# Tuning a nanobody against an Allomuricauda DUF3127 protein

The starting design is a 124-residue nanobody modelled against a DUF3127 domain-containing protein from Allomuricauda. Its CDR2 meets an acidic helix on the target, CDR1 sits beside it, CDR3 reaches across neighbouring strands, and the framework rests against a loop. Every structure and outcome here is a model's prediction, untested at the bench.

Target: MDIDIIGVVHHKGEIETFGQNGFQKATVTMMTVEQNPQYYPVELWQHNTDLLDDLEEGKNYKIRCGLRGRIGETQNGSRAFLSLVGWKVTPL

Starting nanobody: QVQLQESGGGLVQTGGSLRLSCKASGRTFSIGQMAWSRQAPGKQREFVASITLLRGRTYYSGSVKGRFTVSRDNAKETVYLQMNDLKPEDSAVYYCAAWARPYGTSGGYLVEYWGRGTQVTVSS

This is the structural model for those sequences.
Amino acid sequence: MDIDIIGVVHHKGEIETFGQNGFQKATVTMMTVEQNPQYYPVELWQHNTDLLDDLEEGKNYKIRCGLRGRIGETQNGSRAFLSLVGWKVTPL
Amino acid sequence: QVQLQESGGGLVQTGGSLRLSCKASGRTFSIGQMAWSRQAPGKQREFVASITLLRGRTYYSGSVKGRFTVSRDNAKETVYLQMNDLKPEDSAVYYCAAWARPYGTSGGYLVEYWGRGTQVTVSS
């Protein structure tokens, strides 16, 4: 399942490596252009971190994201977690 | 399916050099990134280096930065790890990995594949 996040790049995070297998991720915070702005963390995984080169803070984009949901165990029991995983950038 | 085959391992003296190769084959259509990891006896597997296949961006663990170079040949679907100034602590089984998008899936969906590994032994 894919959705489009449309808005302004509020912040470009740096590429971080984690885990024993060197998984690379960066997070781009997208701000919607509306009366009550929303802030969405769009994760770029592995080679999709190359898309950071296509994004400028303060500029307007559409980012197509896959929805990645998982179940995690917390001290308060089982809980669902969702990630927005960007894979295509279109300037606006 | 992606199949990964490492080669180039062996025995080398401290200060020496070695070049590993990893060839990807099979019915893959979109490998976006390949990497090297290593595991020494009694230790957890650790990341070494990675390269994106489209834009060639590289990243290195701190322990190998400046000594190791990862590179690619997209026409041969092969990545290389040039290891210079080798030290005994570099002795490990080196594994190649790839992340690929299966047919008919979202561009955000990646499957991880691993090779069988190749032994590198650095002697004093």

Numbering runs sequentially along each chain rather than following an antibody scheme. Mutated residues are always the nanobody's, and the residues they touch are the target's. Each variant is built from and compared with the parent, the best design so far.

## G107F+L110T

Q: In CDR3, Gly107 grazes the target's Asn48 and Trp87, while Leu110 rests against Gln46 and His47. Would predicted binding suffer with G107F+L110T?

A: Yes, badly: the model finds no reliable pose. Phenylalanine may crowd a tight spot, or threonine may offer too little nonpolar surface.

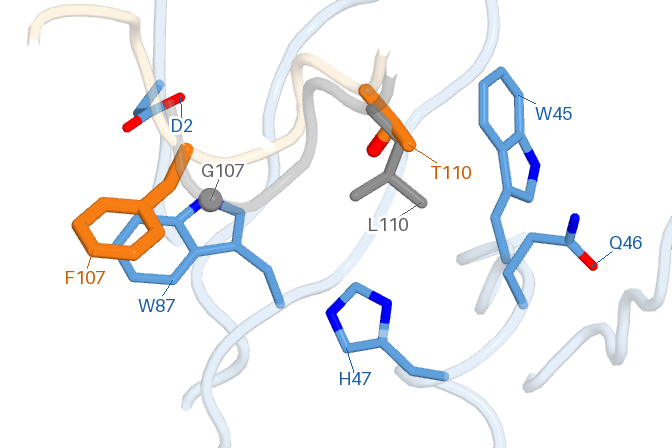
G107F+L110T near the target's Trp87, Gln46 and His47, with old side chains gray, new ones orange and target residues blue. Here and below, any dashes link polar atoms that lie close in one sampled model; some don't hold up in repeat predictions, and the text doesn't count them.

## Y109G+L110D

Q: Tyr109 leans on the target's Arg68, next to Leu110. With Y109G+L110D, is the modelled complex more or less stable?

A: Far less stable, with no convincing placement. Stripping a ring and putting charge in place of leucine probably sacrifices packing.

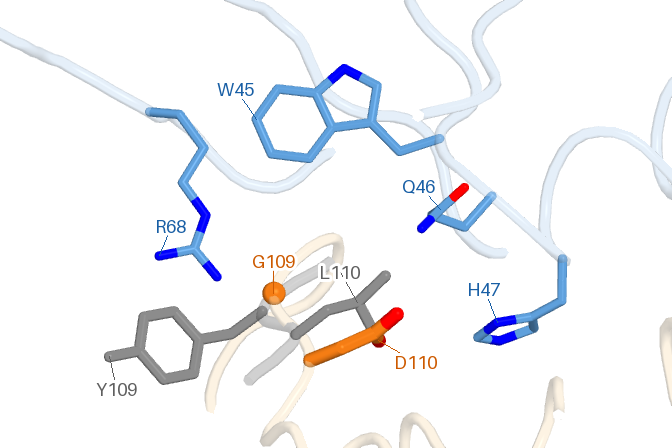
Y109G+L110D with the target's Gln46, His47 and Arg68.

## G32Q+G108P

Q: Gly32 in CDR1 brushes the target's His47, and Gly108's backbone hydrogen-bonds to Arg68. What would you anticipate from G32Q+G108P?

A: A steep predicted decline, leaving the pose uncertain. Glycine allows backbone shapes that other residues, especially proline, resist, so either loop might be distorted.

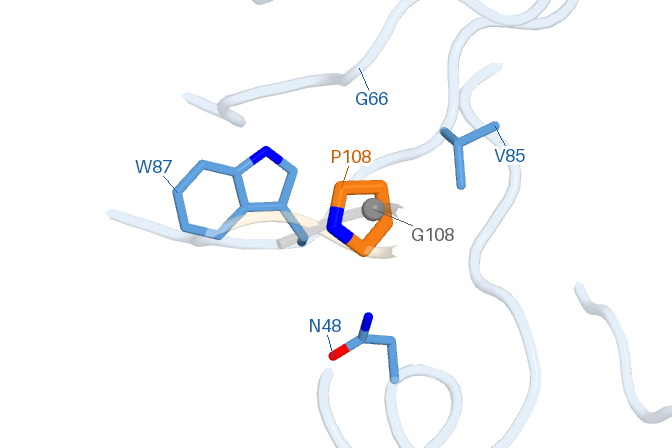
G108P near the target's Val85 and Trp87.

## S106I+G107T

Q: Ser106 hydrogen-bonds to the target's Asp2, and Gly107 lies near Trp87. True or false: S106I+G107T strengthens predicted binding.

A: False; it gets much weaker, and no dependable pose emerges. Isoleucine lacks serine's hydroxyl, and two branched side chains may cramp the loop.

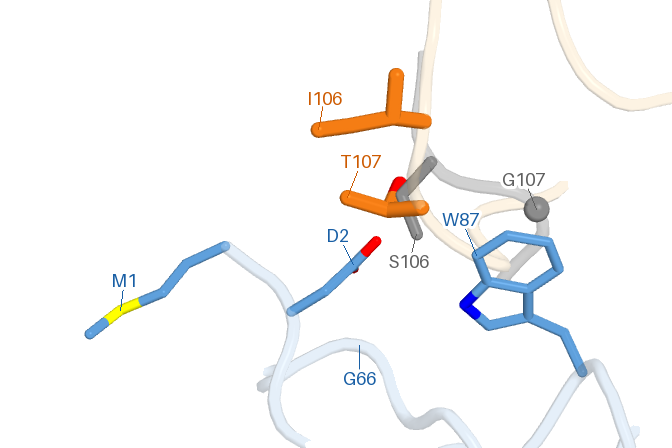
S106I+G107T with the target's Asp2 and Trp87.

## Y59R+S106M

Q: Tyr59 in CDR2 lies against the target's Gln24, while Ser106 bonds to Asp2. Would Y59R+S106M hurt predicted binding?

A: Yes, severely; the model cannot place the nanobody with confidence. Losing either the aromatic ring or the hydroxyl at 106 could be responsible.

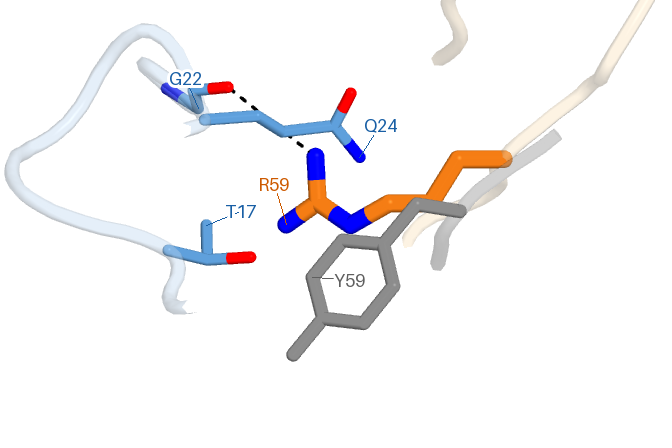
Y59R near the target's Thr17 and Gln24.

## G108A+Y109D

Q: Gly108 and Tyr109 both engage the target's Arg68, by backbone hydrogen bond and by packing respectively. Does G108A+Y109D make the modelled complex more or less stable?

A: More stable, and this becomes the parent. Ala108 nestles against Val85, and Asp109 forms a salt bridge with Arg68. A methyl beside a nonpolar side chain and an acid beside a base both plausibly help.

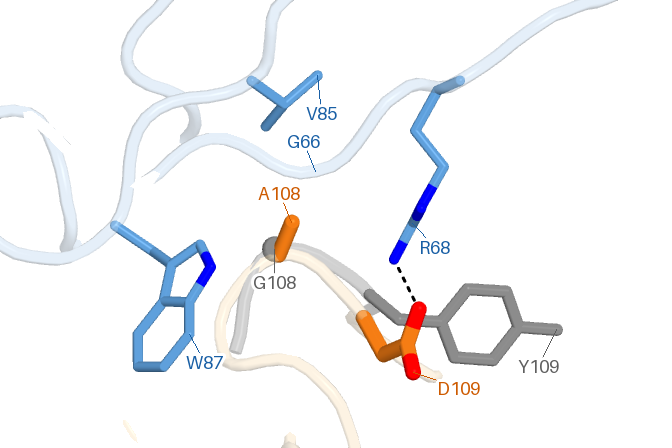
G108A+Y109D with the target's Arg68, Val85 and Trp87.

## R55N+L110H

Q: Arg55 in CDR2 contacts the target's Asp50 and forms salt bridges with Asp53 and Asp54; Leu110 touches Gln46. What do you expect from R55N+L110H?

A: A large predicted decline. Asn55 hydrogen-bonds to Asp50 and Asp53 but cannot form salt bridges, and His110 only skims Trp45. Neutral hydrogen bonds may be a poor substitute for charge on this acidic helix, though the lost packing at 110 could also matter.

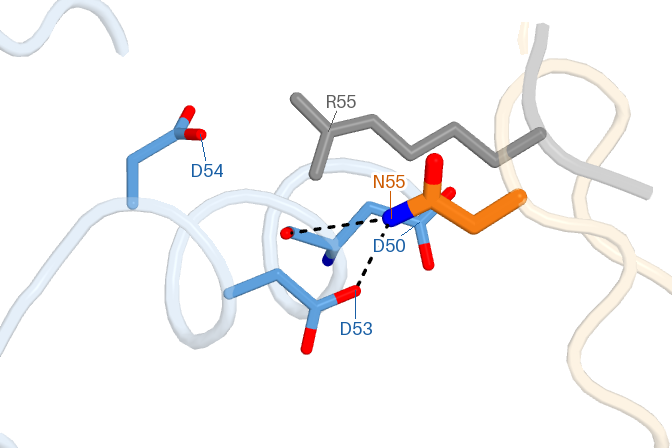
R55N with the target's Asp50, Asp53 and Asp54.

## Y103P+L110I

Q: Tyr103 in CDR3 has no lasting target contact, and Leu110 sits against Gln46. True or false: Y103P+L110I strengthens predicted binding.

A: True, and both mutations carry forward. Ile110 settles against the target's His47, while Pro103 stays out of contact. Isoleucine may fit better, or proline may steady the loop.

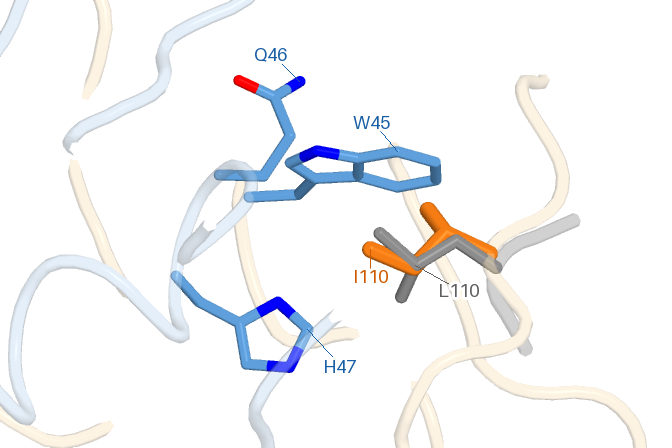
L110I with the target's Trp45, Gln46 and His47.

## R57D+E112L

Q: Arg57 in CDR2 touches the target's Ile15 and forms salt bridges with Asp50 and Asp53; Glu112 in CDR3 grazes Asn21. Would predicted binding suffer with R57D+E112L?

A: Yes, greatly, and no trustworthy pose remains. An aspartate facing two target aspartates probably turns attraction into repulsion.

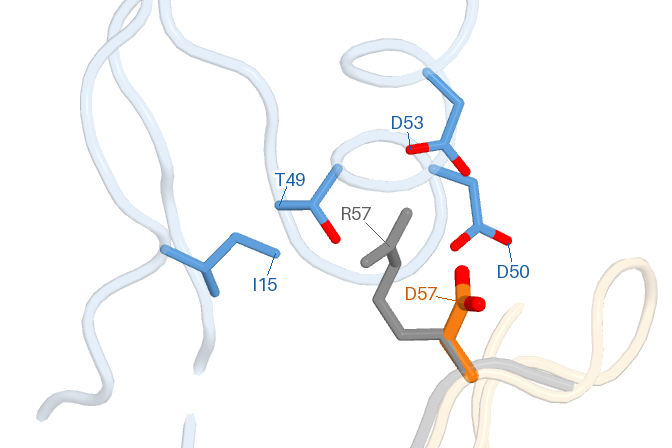
R57D laid onto the parent's pose, near the target's Asp50 and Asp53.

## Q33F+G107P

Q: Gln33 in CDR1 touches the target's Gln46 and hydrogen-bonds to Gln24 and the His47 backbone; Gly107 brushes Asn48 and Trp87. Is the modelled complex more or less stable with Q33F+G107P?

A: Much less stable, with no clear docking position. Phenylalanine cannot make glutamine's hydrogen bonds, and proline may force CDR3 out of shape.

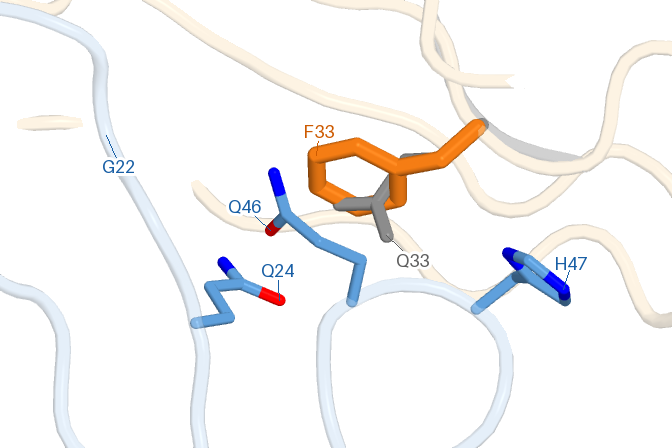
Q33F among the target's Gln24, Gln46 and His47.

## Y59F+G107L

Q: Tyr59 now rests on the target's Thr17, and Gly107 still only brushes Asn48 and Trp87. What outcome would you anticipate for Y59F+G107L?

A: A sharp predicted decline, despite new packing. Phe59 meets Ile15 and Gln24, and Leu107 and Ala108 meet Trp87, but Ser106 loses a hydrogen bond it had formed with that tryptophan. Bulk at 107 may displace its neighbour.

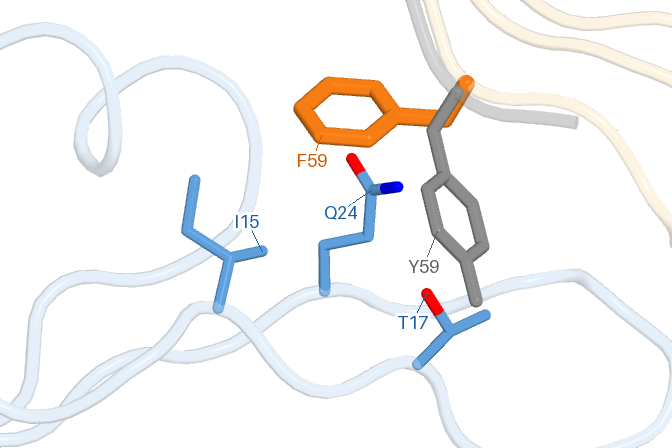
Y59F with the target's Ile15, Thr17 and Gln24.

## L54E+W99Y

Q: Leu54 in CDR2 makes no consistent contact, and Trp99 in CDR3 leans on the target's Gln46. True or false: L54E+W99Y strengthens predicted binding.

A: True, giving a new parent. Glu54 stays clear of the target, and Tyr99 lightly touches Asn21, Gln46 and His47. The nanobody's Gln33 gains a hydrogen bond to Gln46, perhaps given room by the smaller ring, while its Trp114 loses contact with Asn21.

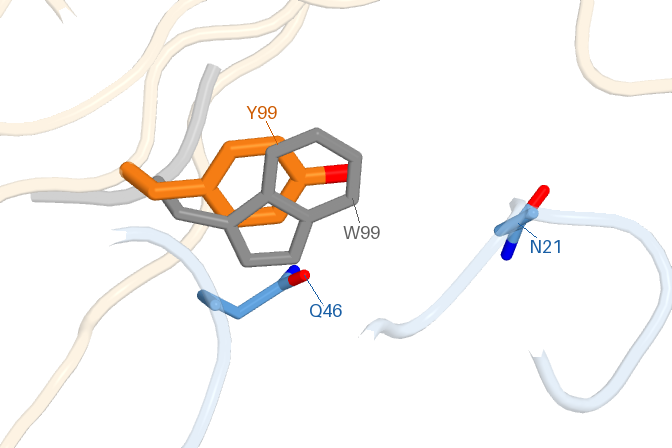
W99Y near the target's Asn21 and Gln46.

## S50K+Y99I

Q: The nanobody's Ser50, in CDR2, hydrogen-bonds to the target's Gln24, and Tyr99 grazes Asn21, Gln46 and His47. Would S50K+Y99I harm predicted binding?

A: Yes, heavily; the model settles on no firm pose. Lysine may be too long for serine's space, or position 99 may need a ring.

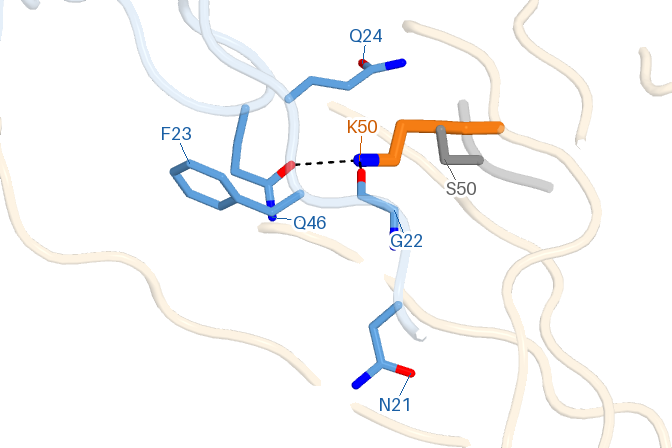
S50K near the target's Gln24 and Gln46.

## S106V+D109N

Q: Ser106 hydrogen-bonds to the target's Asp2 and Trp87, and Asp109 pairs with Arg68. With S106V+D109N, is the modelled complex more or less stable?

A: Far less stable. Val106 holds no lasting contact, Asn109 only brushes Arg68, and hydrogen bonds from Gln33 to Gln46 and from Gly107 to Asn48 disappear. Side-chain sizes change little, which points to the missing hydroxyl, the missing charge, or both.

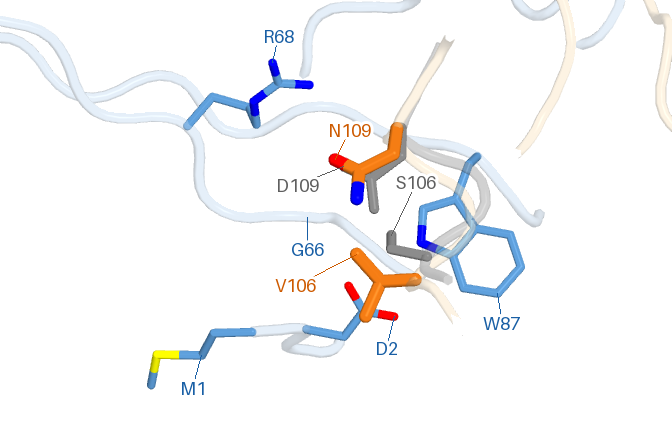
S106V+D109N with the target's Asp2, Arg68 and Trp87.

## R57W+D109P

Q: Arg57 touches the target's Ile15 and pairs with Asp50, as Asp109 does with Arg68. What would you expect from R57W+D109P?

A: A major predicted decline, with the pose left unresolved. Neither replacement is charged, so giving up both salt bridges is a likely cause.

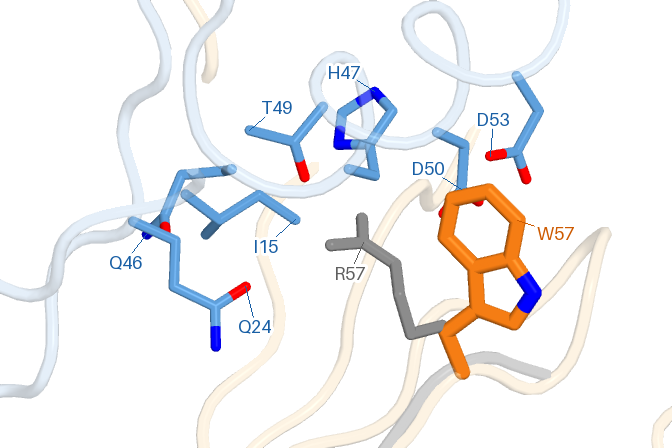
R57W laid onto the parent's pose, near the target's Ile15 and Asp50.

## G32N+R57L

Q: Gly32 skims the target's His47, and Arg57 contacts Ile15 and Asp50. True or false: G32N+R57L strengthens predicted binding.

A: False; it weakens greatly, and no credible pose appears. Like aspartate and tryptophan, leucine offers the acidic helix no positive charge. Asparagine may also crowd position 32.

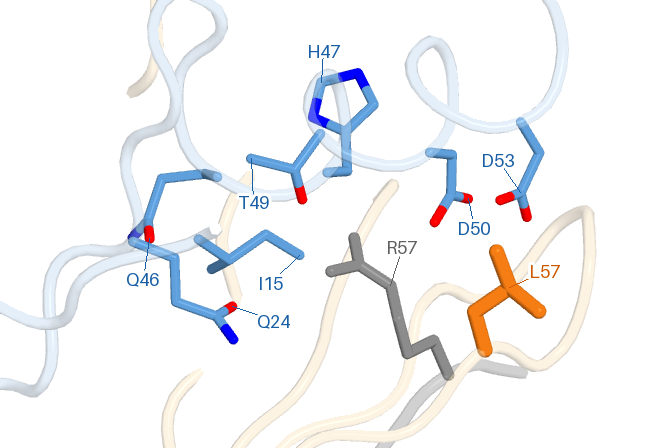
R57L near the target's Ile15, Asp50 and Asp53.

## I31V+E112A

Q: Neither Ile31 in CDR1 nor Glu112 in CDR3 now holds a persistent target contact. Would predicted binding suffer with I31V+E112A?

A: No, it actually improves, and both mutations are kept. Neither new residue engages the target, and Gln33 loses its hydrogen bond to Gln46, so the contacts do not explain the gain.

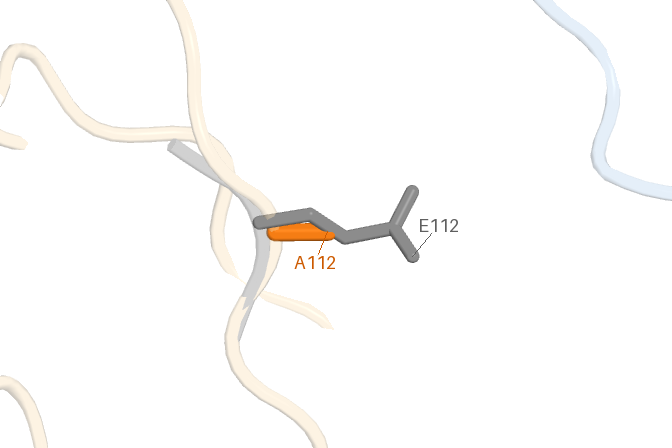
E112A, with no target residue close enough to draw.

## What this target wants

That variant is the best overall, carrying I31V+L54E+W99Y+Y103P+G108A+Y109D+L110I+E112A. It is predicted to bind far better than the starting design, with a confidently modelled interface.

Final nanobody: QVQLQESGGGLVQTGGSLRLSCKASGRTFSVGQMAWSRQAPGKQREFVASITLERGRTYYSGSVKGRFTVSRDNAKETVYLQMNDLKPEDSAVYYCAAYARPPGTSGADIVAYWGRGTQVTVSS

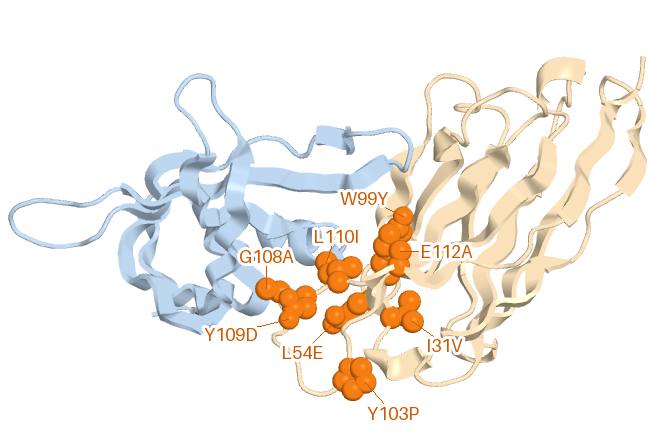
The final complex, with the target pale blue, the nanobody pale orange and changed side chains as orange spheres.

Mutations always came in pairs, so individual credit is an inference. Still, the predictions favor matched charges: the nanobody's Arg55 and Arg57 against the target's Asp50, Asp53 and Asp54, and its Asp109 against the target's Arg68.

They also favor a compact stretch of CDR3. Ser106 hydrogen-bonds to the target's Asp2 and Trp87, Gly107's backbone bonds to Asn48, and Ala108 fits against Val85 and Trp87. Position 110 suits an aliphatic side chain, with isoleucine covering the target's Trp45, Gln46 and His47.

Elsewhere, the favored design keeps polar Gln33 for the target's Gln24 and His47, and aromatic Tyr59 for Ile15 and Gln24. The nanobody's Thr52, which bonds to the target's Asp50, and its framework Phe47 and Trp114, which meet the loop around Asn21, contribute contacts but were never varied.

The predictions argue against removing the paired charges, replacing Gly32 or Gly107, making position 106 nonpolar, or making position 110 polar.